The target was a Roadblock/LAMTOR2 domain-containing protein from Gammaproteobacteria.

Target sequence: MSTTCQDEIRSILRLLKTSTQSDIIGACVVSTDGYLMASQMSTEIDGDRFSSMCASLLALARQMLTEVDIGEMQQVMVMGSNGISVLTYAGQNSVLALTTSPKAIQGRVLMESKRAAREIRRILEGDE

Starting minibinder sequence: MSKEEREEELRAQFKNAADALRNLGIEPDPDNPELLARIKKTAKQDFGYDDERVAKFVEYLRAQ

Folding the sequences together gives this model.
């Protein structure tokens, strides 16, 4: 990934964190094999460990969708007692991961995740 | 990006991929035929690797 693409993606992630609608506290872009491509997460979080966990989670989720025959993966939502993490494909081999506070409204998080993922896909893969 | 930088990036990607396998309960041991089959399947189907990249990934795992 070029330096210009990385800077553009970081800008998108930074803008997401300034959104008051979804209370996003962390954001990153991860490859499907668990490589951290861009990050706007707390420095206390191990980015490599987190991105590997994302890859594993997506792999299991995809297998589950195949098992029950409900189509291709679009998003995964993991709900904790103190927040939500949403993973959204941002192209064939990359994923946008957002983490929110417990104040987040699920529908808005999902919608903002999809919008941002489309922007990131455009940067990485071109239009569409 | 130099050849050395590209190779270092590839190794970092493979290190994380190996950790992803461990998180899935797949020991990244290519000398075990059953695990090798699972490693190749996951790499292709879930990580998005083509055959060439799978071969390089298996080579990386054997060197560890």
């Amino acid at each position: 990934m070029s330096t210009t693409c990385q800077d553009e993606i970081r800008s998108i992630l930074r803008l997401l964190k300034t959104s008051t609608q979804s209370d996003i506290i962390g954001a990153c872009v991860v490859s499907t094999d668990g490589y951290l491509m861009a990050s706007q997460m707390s420095t206390e979080i191990d980015g490599d460990r987190f991105s590997s966990m994302c890859a594993s989670l997506l792999a299991l989720a995809r297998q589950m969708l195949t098992e029950v025959d409900i189509g291709e993966m679009q998003q995964v939502m993991v709900m904790g007692s103190n927040g939500i993490s949403v993973l959204t494909y941002a192209g064939q081999n990359s994923v946008l991961a957002l983490t929110t506070s417990p104040k987040a409204i699920q529908g808005r998080v999902l919608m903002e995740s999809k919008r941002a993922a489309r922007e990131i896909r455009r940067i990485l893969e071109g239009d569409e | 990006m130099s050849k050395e930088e590209r190779e270092e990036e590839l190794r970092a990607q493979f290190k994380n991929a190996a950790d992803a396998l461990r998180n899935l309960g797949i020991e990244p041991d290519p000398d075990n035929p059953e695990l090798l089959a699972r490693i190749k399947k996951t790499a292709k189907q879930d990580f998005g690797y083509d055959d060439e990249r799978v071969a390089k990934f298996v080579e990386y795992l054997r060197a560890q």

All structures and binding outcomes described here were computed, not measured.

Variant 1 carried A12L, N16R and A17L in binder helix 1. A12 had grazed target Y35, N16 had hydrogen-bonded to target G34, D48 and S52, and A17 had shared a backbone hydrogen bond with target D33. The variant scored far below the starting design, which remained the incumbent. No reliable pose emerged, possibly because the larger side chains crowded a close approach between backbones.

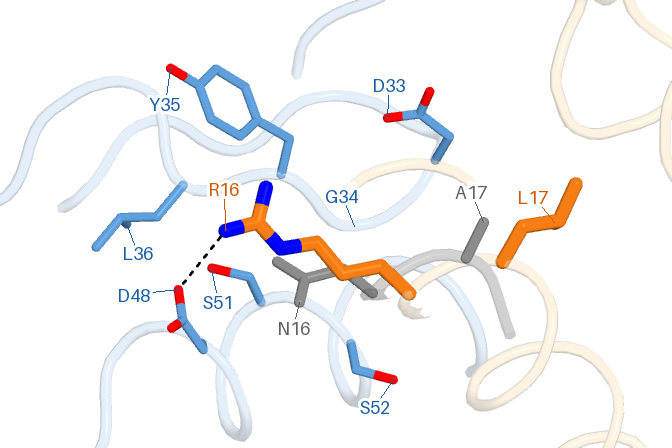
N16R and A17L near target D33, G34, D48 and S52, with old side chains gray, new ones orange and target residues blue. Only one of the repeated predictions is pictured each time, with dashes for its possible hydrogen bonds; the description keeps to bonds found in a majority of the models.

Variant 2 combined E9P and N16K in helix 1 with R53E in helix 3. E9 had rested against target Y35, N16 had bonded to target G34, D48 and S52, and R53 had brushed target D33. The modelled interaction got weaker, and the binder's placement was uncertain. Proline may have disturbed the helix, and lysine cannot reproduce the hydrogen bonding of an amide.

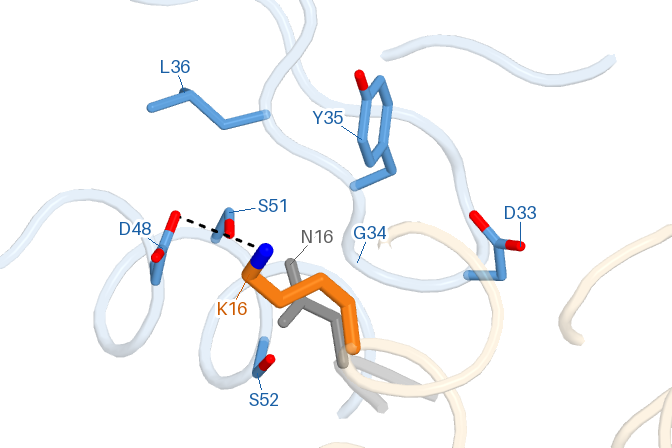
N16K beside target G34, D48 and S52.

Variant 3 introduced D46G, F47I and G48S where helix 2 meets the following loop. D46 had formed a salt bridge with target R62 and contacted target A59 and Q63. F47 had engaged target T32 and D33, and G48 had skimmed target T32 and N93. The set was predicted to be highly damaging and gave no dependable pose. Removal of the salt bridge plausibly contributed.

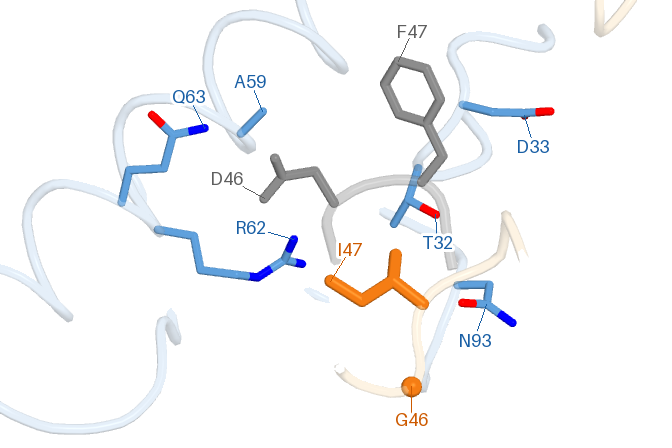
D46G and F47I, overlaid on the incumbent's pose, with target T32, D33, R62 and Q63.

Variant 4 paired A20L in helix 1 with F47V in helix 2. The original backbones had hydrogen-bonded to target S56 and T32, respectively, and F47 had lain against target D33. This was a much poorer predicted binder, with no settled placement. Added bulk at position 20 or loss of the aromatic ring could have been responsible.

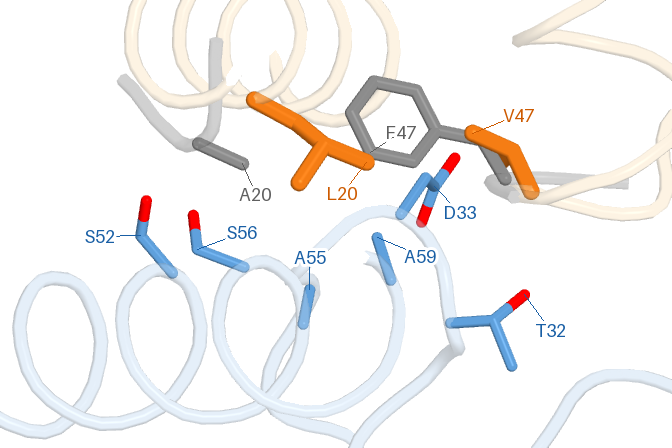
A20L and F47V among target T32, D33, A55 and S56.

In variant 5, N23Q lengthened a helix 1 residue that had hydrogen-bonded to target S56, and P30T replaced a loop proline with no persistent target contact. It scored below the incumbent. No trustworthy pose was available to distinguish a misplaced amide from a loosened loop.

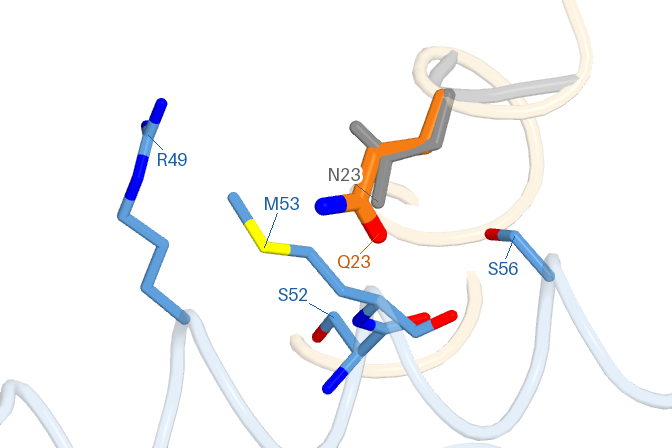
N23Q, overlaid on the incumbent's pose, near target S52, M53 and S56.

Variant 6 contained A20I and D46V, at the binder residues that had bonded to target S56 and paired with target R62, respectively. The modelled interaction became much weaker, and the docking was unresolved. Valine cannot form a salt bridge, and both β-branched replacements may have suited their helices poorly.

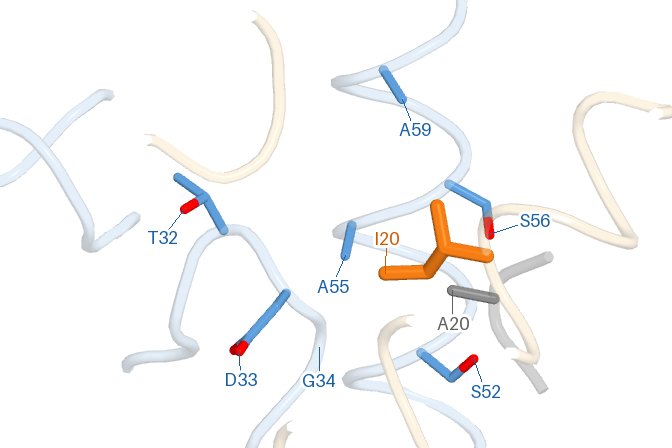
A20I with target D33, S52, A55 and S56.

Variant 7 brought together A17E, L24N and G48V. In helix 1, A17 had met the backbone of target D33 and L24 had covered target S56 and A59, while loop residue G48 had lightly touched target T32 and N93. The combination scored far below the incumbent and could not be placed with confidence. A carboxylate near target D33 and the loss of nonpolar packing were both likely liabilities.

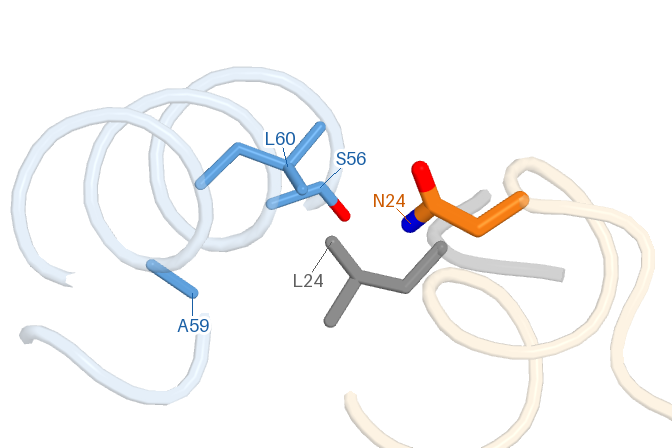
L24N, overlaid on the incumbent's pose, facing target S56, A59 and L60.

The substitutions in variant 8 were E9K, D19P and D46Y. E9 had contacted target Y35, D19 had grazed target S52, and D46 had paired with target R62. Together they were predicted to be severely damaging. No clear pose formed, perhaps because proline interrupted helix 1 and tyrosine removed the charge pairing.

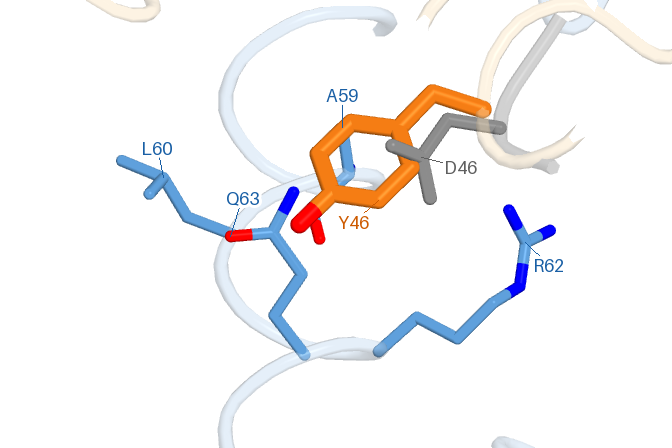
D46Y, overlaid on the incumbent's pose, near target A59, R62 and Q63.

Variant 9 carried Q13R, K41V and R62K in binder helices 1, 2 and 3, respectively. Q13 had leaned on target Y35, whereas the other two had made no lasting target contact. It scored far above the starting design and became the incumbent. R13 kept the contact with target Y35 and added a salt bridge to target D33, although binder D46 lost its hydrogen bond to target Q63. The new charge pair was the likeliest explanation, since V41 and K62 made no steady contact, but it was not tested alone.

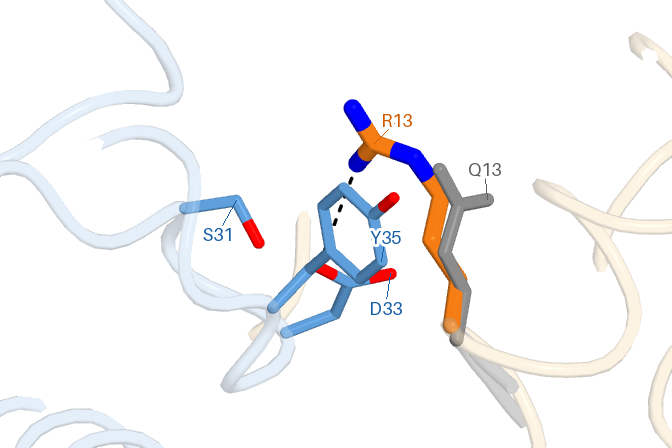
Q13R beside target S31, D33 and Y35.

Variant 10 added A17V, Q45W and D46V to this new background. The backbones of A17 and helix 2 residue Q45 had bonded to target D33 and R62, respectively, and D46 had contacted target A59 and R62. A far poorer predicted binder resulted, without a credible pose. Crowding and the missing salt bridge were possible causes.

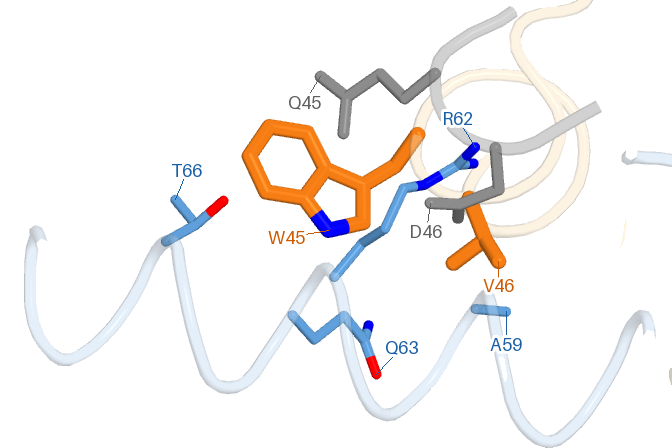
Q45W and D46V near target A59, R62, Q63 and T66.

Variant 11 combined A20L, at the backbone contact with target S56, and D46V, at the salt bridge to target R62. The modelled interaction weakened sharply. L20 pressed against target D33, A55 and S56, but V46 made only glancing contacts. Binder N16 lost its hydrogen bonds to target D48 and S52, and binder L24 came away from target S56, suggesting that leucine had wedged helix 1 out of position.

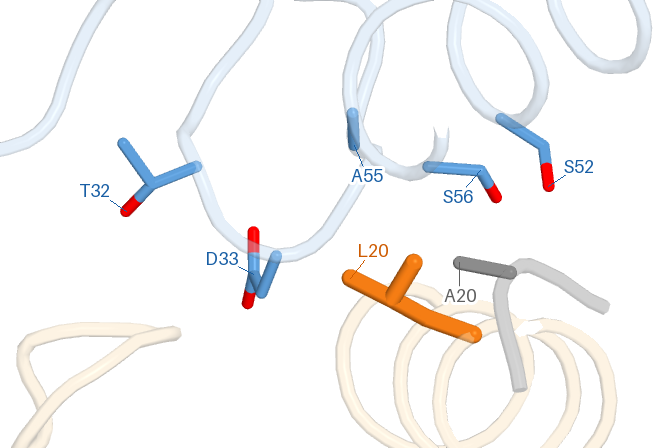
A20L among target D33, S52, A55 and S56.

In variant 12, A12H replaced a helix 1 alanine that now lay against target Y35, and V41K restored the original lysine at a site without steady target contact. The pair was predicted to be advantageous, and this variant became the incumbent. H12 retained the packing with target Y35 and also reached target D48, forming a hydrogen bond. An imidazole suits such neighbouring aromatic and acidic groups, which may explain the gain, although a contribution from K41 could not be excluded.

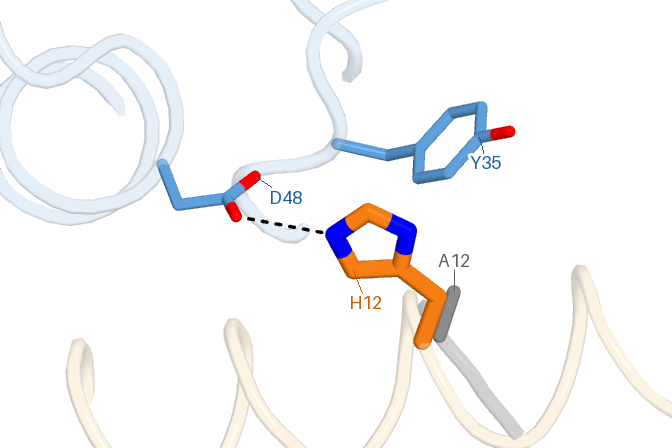
A12H with target Y35 and D48.

Variant 13 introduced H12K, N23L and D46L. H12 had engaged target Y35 and D48, N23 had bonded to target S56, and D46 had paired with target R62. It scored far below the incumbent. K12 touched only target Y35, L23 lay across target S52, M53 and S56, and L46 met target A59, R62 and Q63. The salt bridge disappeared, as did the hydrogen bonds from binder positions 12 and 16 to target D48. Nonpolar packing apparently did not compensate for these polar contacts.

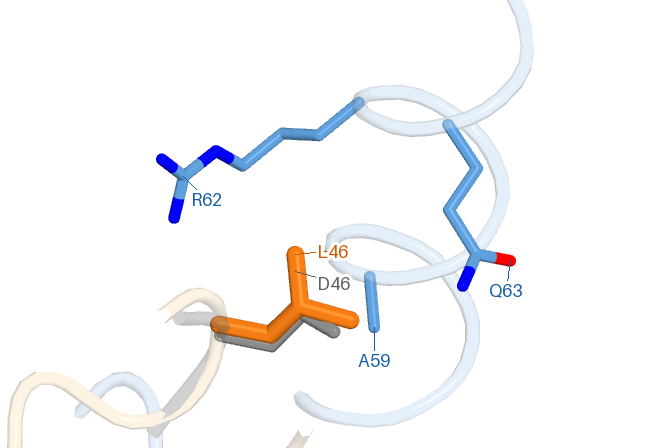
D46L facing target A59, R62 and Q63.

Variant 14 paired A20F with F47S, changing the alanine next to target S56 and the phenylalanine against target D33. Predicted binding was much poorer, and no pose was well supported. The new ring may have been too large for its site, while serine probably left a gap.

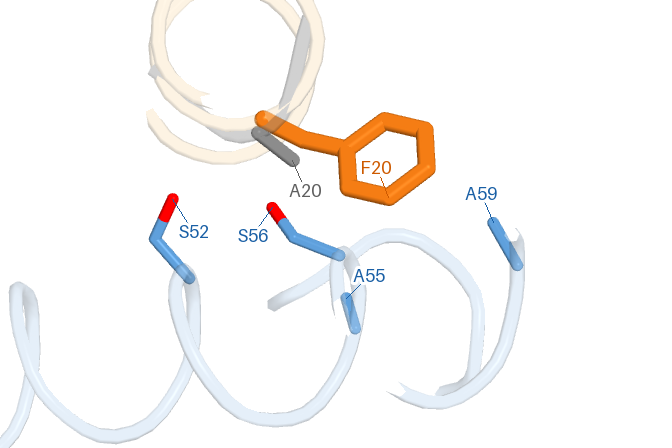
A20F near target S52, A55, S56 and A59.

Variant 15 placed A20I and L24F on successive turns of helix 1, where A20 had bonded to target S56 and L24 had covered target S56 and A59. The modelled interaction got far weaker. I20 contacted target D33, S52 and A55, F24 extended to target L60, and binder D46 regained its bond to target Q63. However, binder H12 and N16 no longer packed against target D48, and N16 lost its hydrogen bond there. The added bulk may have shifted the helix.

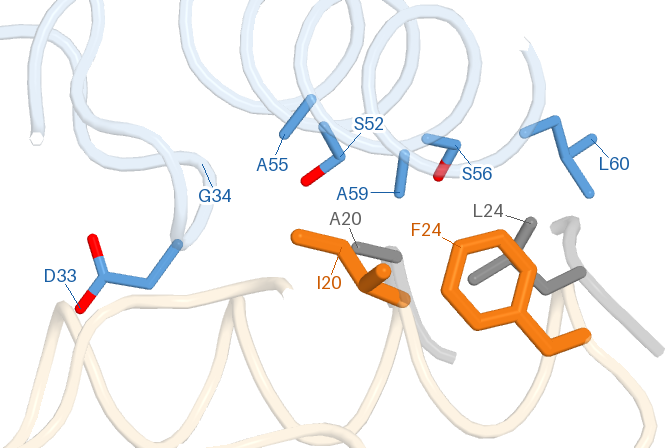
A20I and L24F with target D33, S52, A55, S56, A59 and L60.

Variant 16 carried R13M and A17K. Both original residues had engaged target D33, R13 through a salt bridge and A17 through its backbone. The substitutions were predicted to be strongly damaging and left the binding geometry undefined. Methionine removed the charge pair, and lysine was perhaps too bulky to supply one from position 17.

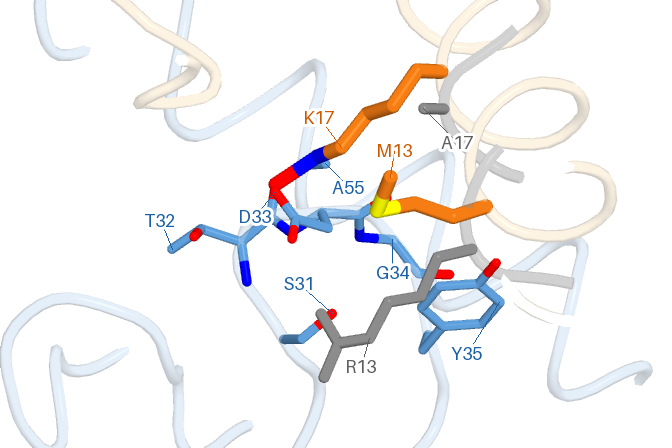
R13M and A17K near target D33, G34 and Y35.

Variant 17 combined E9H, at a contact with target Y35, and F47Y, at a contact with target T32 and D33. It scored far below the incumbent. Y47 preserved the phenylalanine's contacts, H9 only brushed target Y35, and binder R13 lost its packing against target D33. These modest changes did not readily explain so large a drop.

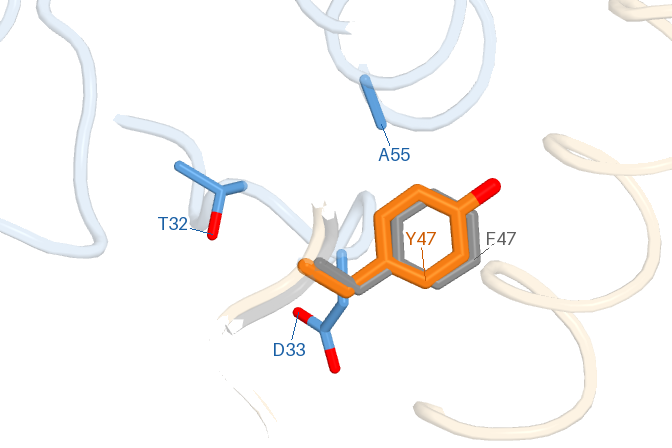
F47Y beside target T32, D33 and A55.

The best design overall was variant 12, which differed from the start by A12H, Q13R and R62K. It scored far above the starting design, and its interface was predicted with confidence.

Final sequence: MSKEEREEELRHRFKNAADALRNLGIEPDPDNPELLARIKKTAKQDFGYDDERVAKFVEYLKAQ

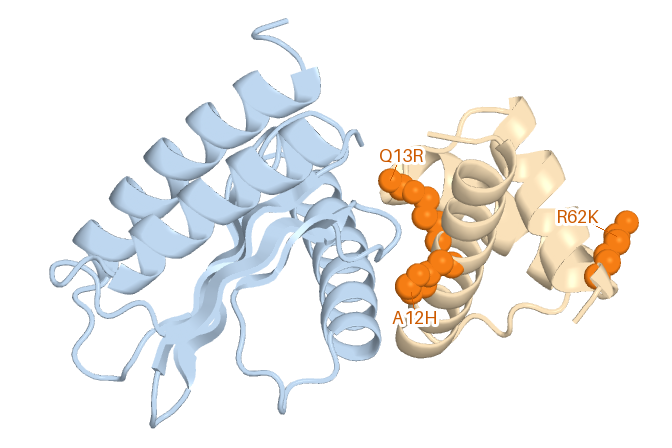
The final complex, with the target pale blue, the binder pale orange and side chains that differ from the start shown as orange spheres.

The predictions favored a binder whose helix 1 matched the target's acidic and aromatic residues: histidine at position 12 for target Y35 and D48, arginine at 13 for target D33 and Y35, and asparagine at 16 for target G34 and D48. Small alanines at 17 and 20 appeared to allow a close approach, with binder E9 against target Y35 and binder N23 and L24 around target S56. Helix 2 and the following loop supplied a backbone bond from Q45 and an aspartate at 46 for target R62, plus aromatic F47 and Y49 against target D33.

The predictions disfavored variants that enlarged position 17 or 20, replaced N16, D46 or F47, or put proline in helix 1. Because substitutions always came in groups, these individual preferences remained inferences. Extra hydrophobic contact was never favored when it came at the expense of the hydrogen bonds to target D48.